A tyrosine sits on a helix in the middle of this binding site, with leucine-rich patches to either side. It belongs to the target, a DUF7674 domain-containing protein from Chitinophagaceae.

Target sequence: MITRYEVPVLLKATIPDLQQTCMPAKASLEIYVAMNSFTDLTRHAVEDHNMNLAKRCFTLAEKLYREGDSLVKLLIENCFVYSFSLFMPKDRHEMLIVESMIPASLYNLYVKQVSASGC

The starting design is a helical minibinder of 94 residues: GKLEELIILFLMLADRLEKQFEELLERALEEFEEAIKEAEEDEEDKEEKKERAREKFLRQAHRIDNQFEDRLEQIKKFFEDELKELKKKEKKKK

Computed backbone of the complex, before any changes:
Amino acid sequence: MITRYEVPVLLKATIPDLQQTCMPAKASLEIYVAMNSFTDLTRHAVEDHNMNLAKRCFTLAEKLYREGDSLVKLLIENCFVYSFSLFMPKDRHEMLIVESMIPASLYNLYVKQVSASGC
Amino acid sequence: GKLEELIILFLMLADRLEKQFEELLERALEEFEEAIKEAEEDEEDKEEKKERAREKFLRQAHRIDNQFEDRLEQIKKFFEDELKELKKKEKKKK
């Protein structure tokens, strides 16, 4: 299990672009700042068509959702996956490319979030 | 203390959810306004196109609102449960 305390170090070790992230003085808030930076980086990678970086980010996010503690899973669902609506392209061709990069478990969370039933 | 840090974390996450909710609603409104502008250019079907644009916007706004409320409810429940566990640990230390 990946704990909320390991996530900032894991993110920086796996995605070098995140090494510039400033951390708050309170260690308990590091996970939120790290997750925000990770989410924003992933969005920018998709928007800039940096497919290698985007795929690495999505792969890491799936691992965090699968192996993370309860807070890590919460943040992946409510910070990372919830952000998908901000960068999902309207063009069908571009949308299919982005969807192909998203692991099935995260895509299923996204679909549930955009469902009219609220399930 | 740890209680204050938990509350701050909740408030920061809720604020992020609200900002995304507001951005999505702004985009839906912009799409509606553009659809109204395009409908004004089609004299033959103007009123029908306006009504379809209104219906689409209301569906989008309802969906966006439901997504936000679902996300907010999920984080509220998580932090309520975390608060209960923190109080149990502090009670055991006494």
């Amino acid at each position: 299990m990946i704990t909320r305390y390991e996530v900032p170090v894991l993110l920086k070790a796996t995605i070098p672009d995140l090494q510039q992230t400033c951390m708050p003085a309170k260690a308990s808030l590091e996970i939120y700042v790290a997750m925000n930076s990770f989410t924003d980086l992933t969005r920018h990678a998709v928007e800039d068509h940096n497919m290698n970086l985007a795929k690495r980010c999505f792969t890491l996010a799936e691992k965090l959702y699968r192996e993370g503690d309860s807070l890590v899973k919460l943040l992946i669902e409510n910070c990372f996956v919830y952000s998908f609506s901000l960068f999902m392209p309207k063009d069908r061709h571009e949308m299919l490319i982005v969807e192909s990069m998203i692991p099935a478990s995260l895509y299923n969370l996204y679909v549930k979030q955009v469902s009219a039933s609220g399930c | 203390g740890k209680l204050e840090e938990l509350i701050i974390l909740f408030l920061m996450l809720a604020d992020r959810l609200e900002k995304q909710f507001e951005e999505l609603l702004e985009r839906a409104l912009e799409e509606f306004e553009e659809a109204i502008k395009e409908a004004e250019e089609d004299e033959e079907d103007k009123e029908e196109k306006k009504e379809r644009a209104r219906e689409k916007f209301l569906r989008q706004a309802h969906r966006i609102d439901n997504q936000f409320e679902d996300r907010l409810e999920q984080i509220k429940k998580f932090f309520e449960d975390e608060l209960k566990e923190l109080k149990k640990k502090e009670k055991k230390k006494k």

All structures here are models, and every binding effect is predicted from them rather than measured. Each mutant is made from and compared with the parent sequence, the best design so far. Replaced residues always belong to the binder, and the partners they touch to the target.

Problem: Leu24 rests against target Ser85 and Leu86. Is lysine in place of Leu24 deleterious to predicted binding?

Solution: No; it is advantageous, and Lys24 enters the parent sequence. It keeps Leu86, reaches Tyr82, and hydrogen-bonds to Ser85 and the Tyr82 backbone. Its hydrocarbon stem probably preserves the packing while its amine satisfies oxygens that leucine cannot.

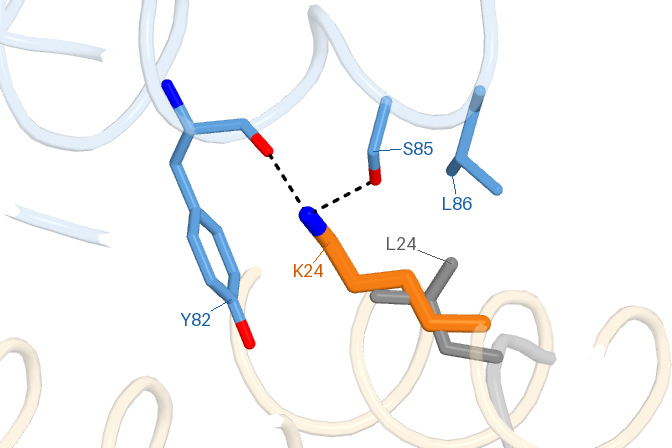
Lysine (orange) in place of Leu24 (gray), with target Tyr82, Ser85 and Leu86 (blue). The close-ups each come from a single predicted structure, whose polar contacts are dashed; the text counts only contacts that most of the models share.

Problem: Gln20 touches target Tyr82 and Leu86 and hydrogen-bonds to Ser83, Phe68 grazes Tyr82, and Phe78 covers Ser70, Leu71 and Leu74. Is the effect of arginine in place of Gln20, asparagine in place of Phe68 and isoleucine in place of Phe78 positive, negative or null?

Solution: Predicted to be strongly negative, so the parent stays. The mutant cannot be placed reliably on the target, leaving no contacts to explain the loss.

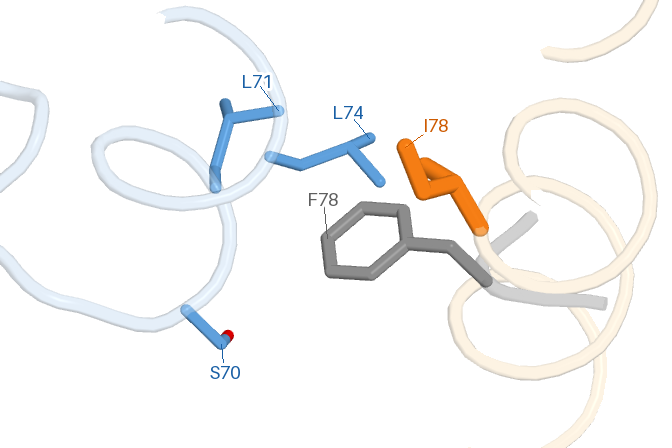
Isoleucine in place of Phe78, overlaid on the parent's pose, with target Ser70, Leu71 and Leu74.

Problem: Phe21 only brushes target Tyr82. Can leucine in place of Phe21 be regarded as beneficial?

Solution: No, it is computed to be inconsequential and is not kept. Leucine brushes Tyr82 just as lightly, which suggests a peripheral position, although binder Lys24 loses its hydrogen bond to Ser85.

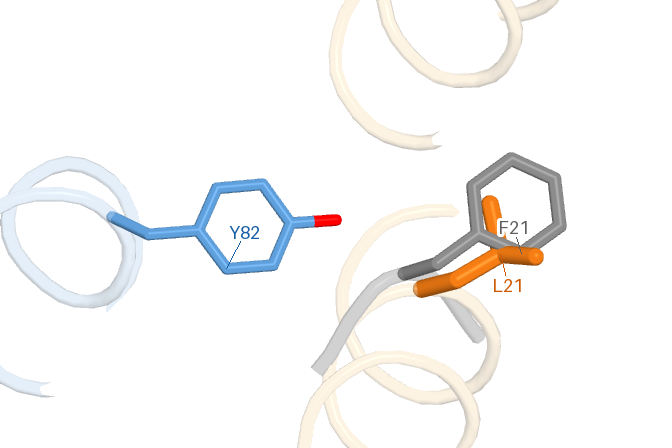
Leucine in place of Phe21, with target Tyr82.

Problem: Binder Glu82 forms a salt bridge with target Arg4. In what direction, if any, would methionine in place of Glu82 move predicted binding?

Solution: Downward, so glutamate stays. Methionine hardly reaches Arg4, and the lost charge pairing is the likely cost.

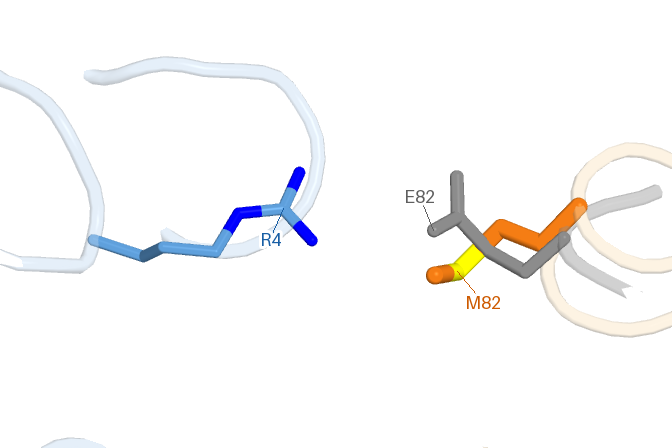
Methionine in place of Glu82, with target Arg4.

Problem: Arg63 leans on target Val114. Is aspartate in place of Arg63 deleterious to modelled binding?

Solution: No, it is about neutral, and the parent is unchanged. Aspartate finds no lasting partner, but binder Gln67 picks up Val114, perhaps compensating.

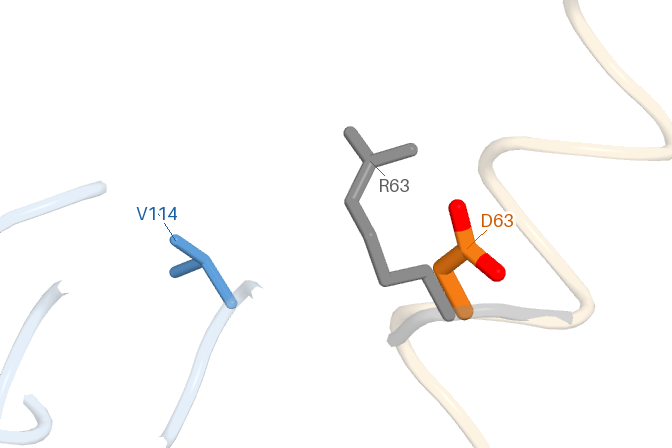
Aspartate in place of Arg63, with target Val114.

Problem: Phe78 lies across target Ser70, Leu71 and Leu74. Is the effect of methionine in place of Phe78 on predicted affinity positive, negative or null?

Solution: Strongly negative, so phenylalanine remains. Methionine keeps the leucines but misses Ser70. Hydrophobicity alone seems insufficient: a broad, rigid, nonpolar ring probably covers this patch better than a flexible chain.

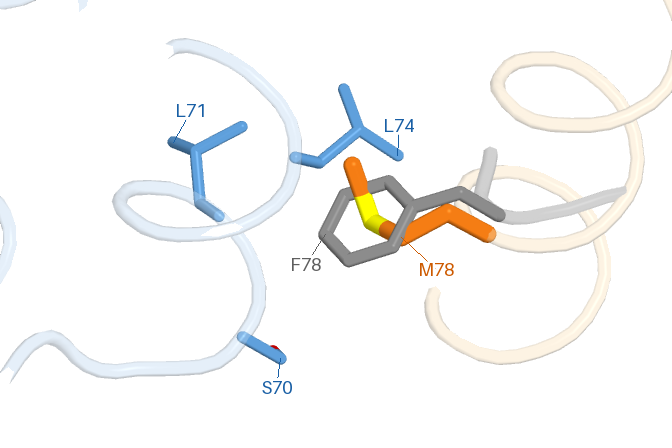
Methionine in place of Phe78, with target Ser70, Leu71 and Leu74.

Problem: Glu5 pairs with target Lys26 and hydrogen-bonds to Ser28; Leu9 touches Leu29, Tyr32 and Leu71; Glu23 pairs with Arg43 and touches Leu86. Can glycine in place of Glu5, tyrosine in place of Leu9 and serine in place of Glu23 be regarded as beneficial?

Solution: No, they are predicted to be highly detrimental and are dropped. No dependable complex emerges, so lost salt bridges, a helix loosened by glycine and crowding by tyrosine are only possibilities.

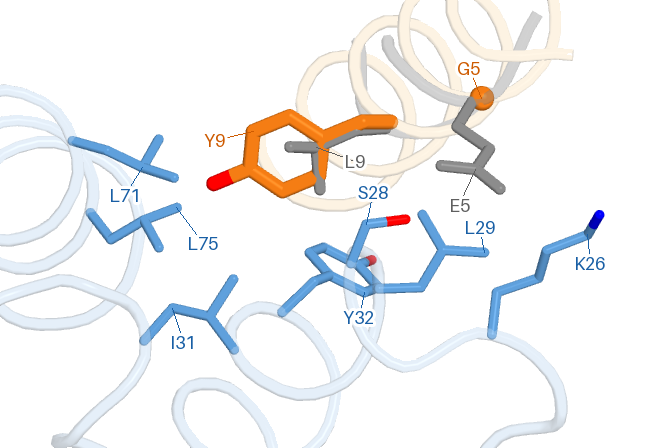
Glycine in place of Glu5 and tyrosine in place of Leu9, overlaid on the parent's pose near target Lys26, Leu29 and Tyr32.

Problem: Leu9 meets target Leu29, Tyr32 and Leu71. Arg71 and Gln74 both bond to target Glu77 and Asn78, the former also touching Tyr82 and Gln113, the latter Leu74. In what direction, if any, would histidine in place of Leu9, glutamine in place of Arg71 and tyrosine in place of Gln74 move predicted binding?

Solution: Far downward, and the parent stands. The mutant's placement is uncertain. Removing the charge that pairs with Glu77 may matter, but no replacement can be singled out.

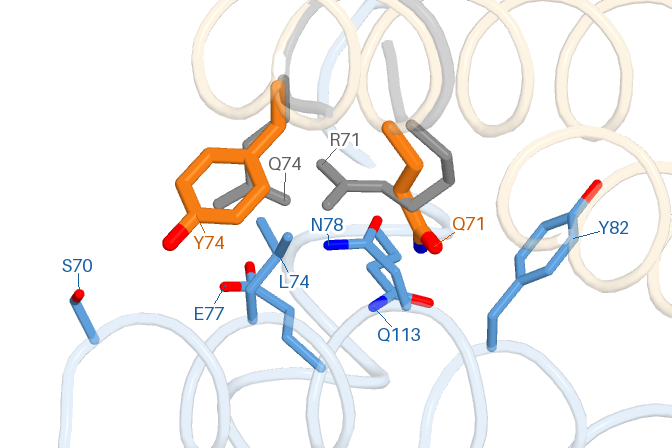
Glutamine in place of Arg71 and tyrosine in place of Gln74, overlaid on the parent's pose near target Glu77 and Asn78.

Problem: Leu9 and Phe78 both contact target Leu71 and nearby residues, while Glu30 has no regular partner. Are phenylalanine in place of Leu9, aspartate in place of Glu30 and aspartate in place of Phe78 deleterious to predicted binding?

Solution: Yes, severely, and none is kept. The model offers no trustworthy arrangement, though a carboxylate facing leucines is a plausible liability.

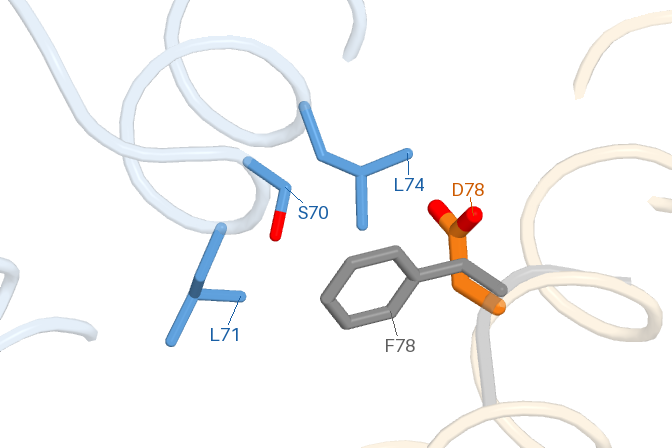
Aspartate in place of Phe78, overlaid on the parent's pose, with target Ser70, Leu71 and Leu74.

Problem: Leu17 touches target Asn78 and Tyr82; Gln20 meets Tyr82, Ser83 and Leu86; Glu30 is unengaged. Is the effect of tyrosine in place of Leu17, arginine in place of Gln20 and glutamine in place of Glu30 positive, negative or null?

Solution: Computed to be strongly negative, so the parent holds. Tyr17 loses Asn78, while Arg20 gains a salt bridge to Asp40 but approaches the positive Arg43. Extra bulk around Tyr82 may outweigh the new pairing.

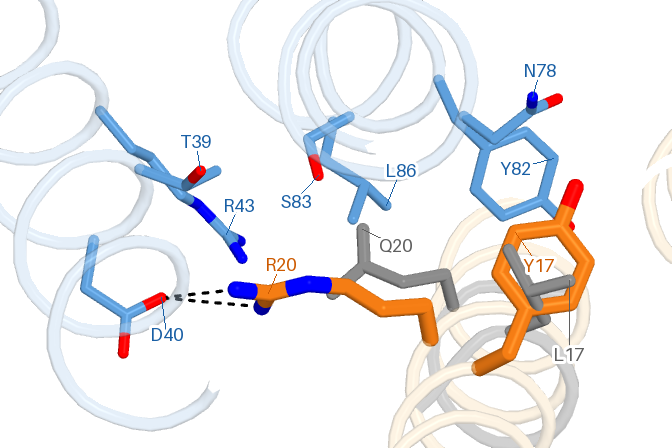
Arginine in place of Gln20 and tyrosine in place of Leu17, with target Asp40, Arg43 and Tyr82.

Problem: Met12 touches target Tyr32, with a backbone hydrogen bond; Arg16 bonds to Asn36, touches Cys79 and pairs with Asp40; Gln74 touches Leu74 and bonds to Glu77 and Asn78. Can alanine in place of Met12, phenylalanine in place of Arg16 and histidine in place of Gln74 be regarded as beneficial?

Solution: Yes, they are predicted to be beneficial, and all join the parent sequence. Ala12 still touches Tyr32, Phe16 lies against Tyr32, Asn36 and Cys79, and His74 keeps Leu74 and Asn78. Aromatic packing may repay the lost polar bonds, but the credit belongs to the set.

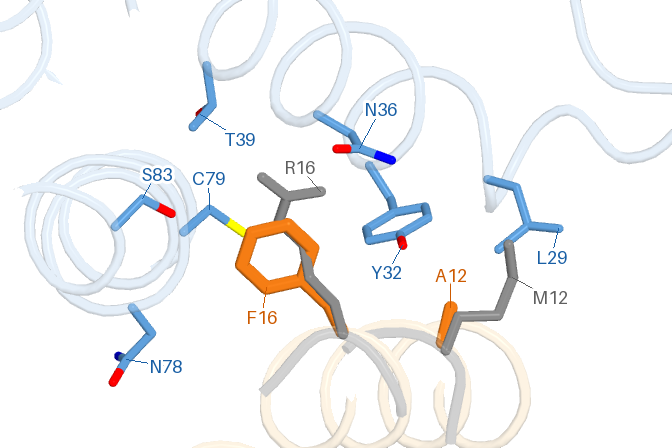
Phenylalanine in place of Arg16 and alanine in place of Met12, with target Tyr32, Asn36 and Cys79.

Problem: Gln20 and Lys24 touch target Tyr82 and Leu86, bonding to Ser83 and Ser85 respectively, and Gln67 meets Gln113 and Val114. In what direction, if any, would glutamate in place of Gln20, arginine in place of Lys24 and leucine in place of Gln67 move predicted binding?

Solution: Sharply downward, so they are discarded. Arg24 reproduces lysine's contacts, Leu67 touches Tyr82 and Gln113, and Glu20 loses the Ser83 bond. Binder Glu23 also loses its bridge to Arg43, so disturbed polar pairing may contribute.

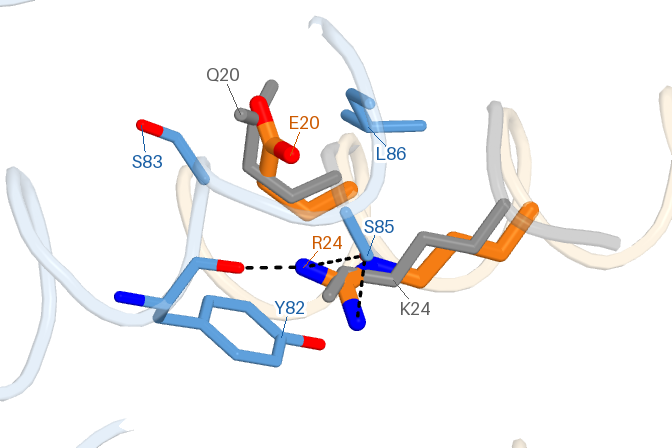
Arginine in place of Lys24 and glutamate in place of Gln20, with target Tyr82, Ser83, Ser85 and Leu86.

Problem: Leu9 touches target Leu71; Phe16 covers Tyr32, Asn36 and Cys79; Asp70 lacks a stable partner. Are glutamine in place of Leu9, tyrosine in place of Phe16 and glutamine in place of Asp70 deleterious to modelled binding?

Solution: Yes, deleterious, and the parent remains. Gln9 trades Leu71 for Tyr32, Tyr16 leaves Tyr32 and bonds to the Cys79 backbone, and Gln70 skims Gln113 and Ala116. The added polarity probably fails to repay lost nonpolar packing.

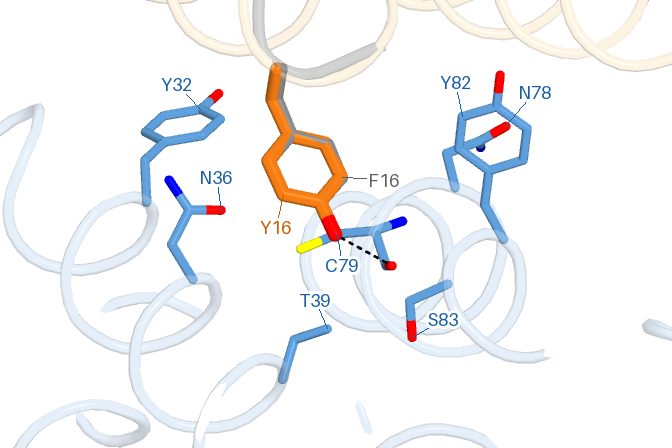
Tyrosine in place of Phe16, with target Tyr32, Asn36 and Cys79.

Problem: Ile8 touches target Lys26 and Leu29; Gln20 meets Tyr82, Ser83 and Leu86; Arg63 now only grazes Val114. Is the effect of alanine in place of Ile8, lysine in place of Gln20 and methionine in place of Arg63 positive, negative or null?

Solution: Predicted to be positive, and this mutant becomes the parent sequence. Met63 settles on Val114, while Ala8 scarcely reaches Leu29. Lys20 keeps Tyr82 and Leu86 but loses the Ser83 bond and sits near the like-charged Arg43. These mixed contacts do not clearly explain the gain.

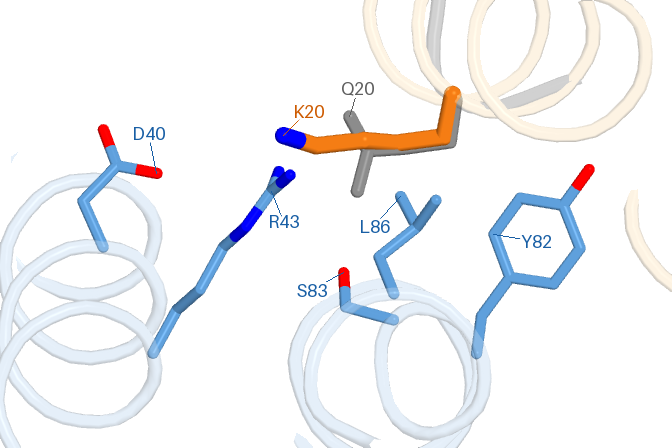
Lysine in place of Gln20, with target Asp40, Arg43, Tyr82 and Leu86.

Problem: Leu13 touches target Tyr32 and Leu75; Lys24 engages Tyr82, Ser85 and Leu86; His74 meets Leu74 and Asn78. Can methionine in place of Leu13, arginine in place of Lys24 and arginine in place of His74 be regarded as beneficial?

Solution: No, they are computed to be very detrimental and are left behind. Met13 trades Tyr32 for Leu74, Arg24 loses Tyr82, and Arg74 exchanges the Asn78 bond for a bridge to Glu77. Reduced contact with the target's tyrosines may be responsible.

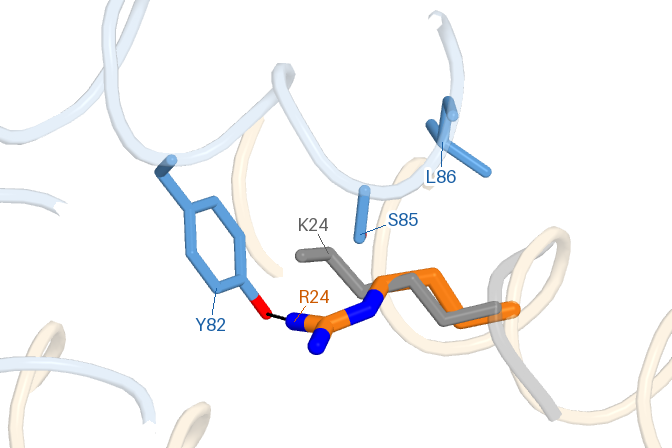
Arginine in place of Lys24, with target Tyr82, Ser85 and Leu86.

Problem: Ala12 touches target Tyr32, Leu17 touches Tyr82, and Phe78 covers Ser70, Leu71 and Leu74. In what direction, if any, would arginine in place of Ala12, phenylalanine in place of Leu17 and tyrosine in place of Phe78 move predicted binding?

Solution: Far downward, so the parent is retained. Each keeps its partners and Phe17 adds Asn78, but binder Glu82 loses Arg4 and Lys20 loses Leu86. The larger side chains may shift the fit.

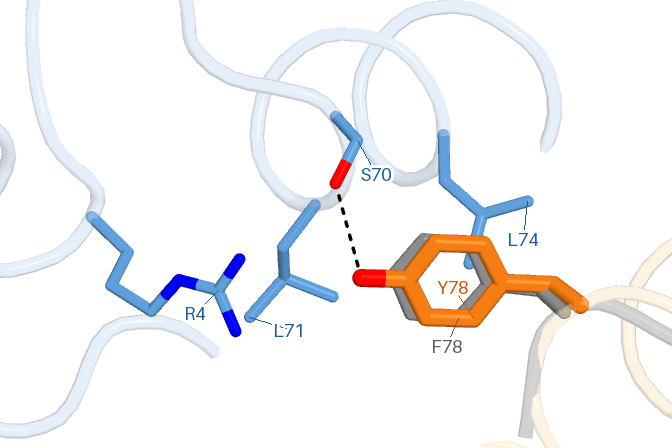
Tyrosine in place of Phe78, with target Arg4, Ser70, Leu71 and Leu74.

Problem: Leu17 touches target Tyr82, Glu23 pairs with Arg43 and touches Leu86, and Glu31 has no persistent partner. Are valine in place of Leu17, aspartate in place of Glu23 and arginine in place of Glu31 deleterious to predicted binding?

Solution: Yes, deleterious, and they are not adopted. Val17 keeps Tyr82 and Arg31 stays unengaged. Asp23 keeps Leu86 but loses Arg43, perhaps because it is too short.

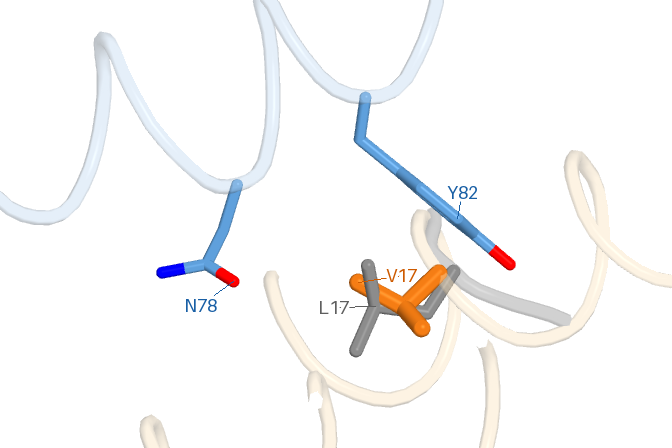
Valine in place of Leu17, with target Asn78 and Tyr82.

The best design overall carries Ala8, Ala12, Phe16, Lys20, Lys24, Met63 and His74. It has a confidently modelled interface and is predicted to bind far better than the start.

Final sequence: GKLEELIALFLALADFLEKKFEEKLERALEEFEEAIKEAEEDEEDKEEKKERAREKFLRQAHMIDNQFEDRLEHIKKFFEDELKELKKKEKKKK

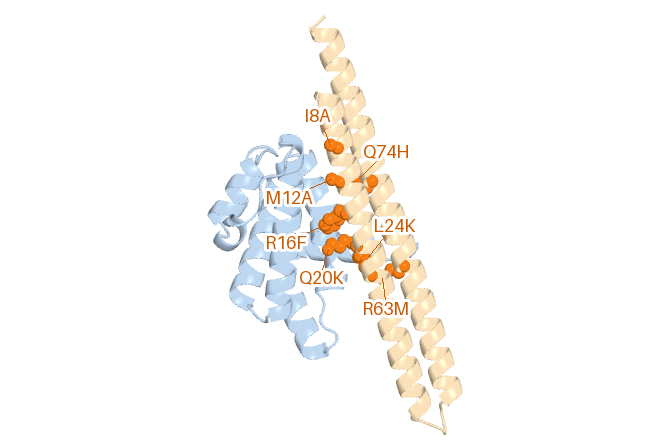
The final complex, with the target pale blue, the binder pale orange and the changed side chains as orange spheres.

The clearest predicted preferences come from single replacements: phenylalanine at binder position 78 over target Leu71 and Leu74, lysine at 24 bonding to Ser85 and the Tyr82 backbone, and glutamate at 82 opposite Arg4. Positions 21 and 63 appear more tolerant.

Less certainly, the combined mutants favor leucines at binder positions 9, 13 and 17, and Ala12 with Phe16 against target Tyr32. They also support Lys20 along Tyr82 and Leu86, Met63 on Val114, Glu23 reaching Arg43, and Arg71 with His74 around Glu77 and Asn78. The predictions argue against putting polar groups on the leucine patches, adding bulk around target Tyr82, and shortening or removing the glutamates that reach the target's arginines.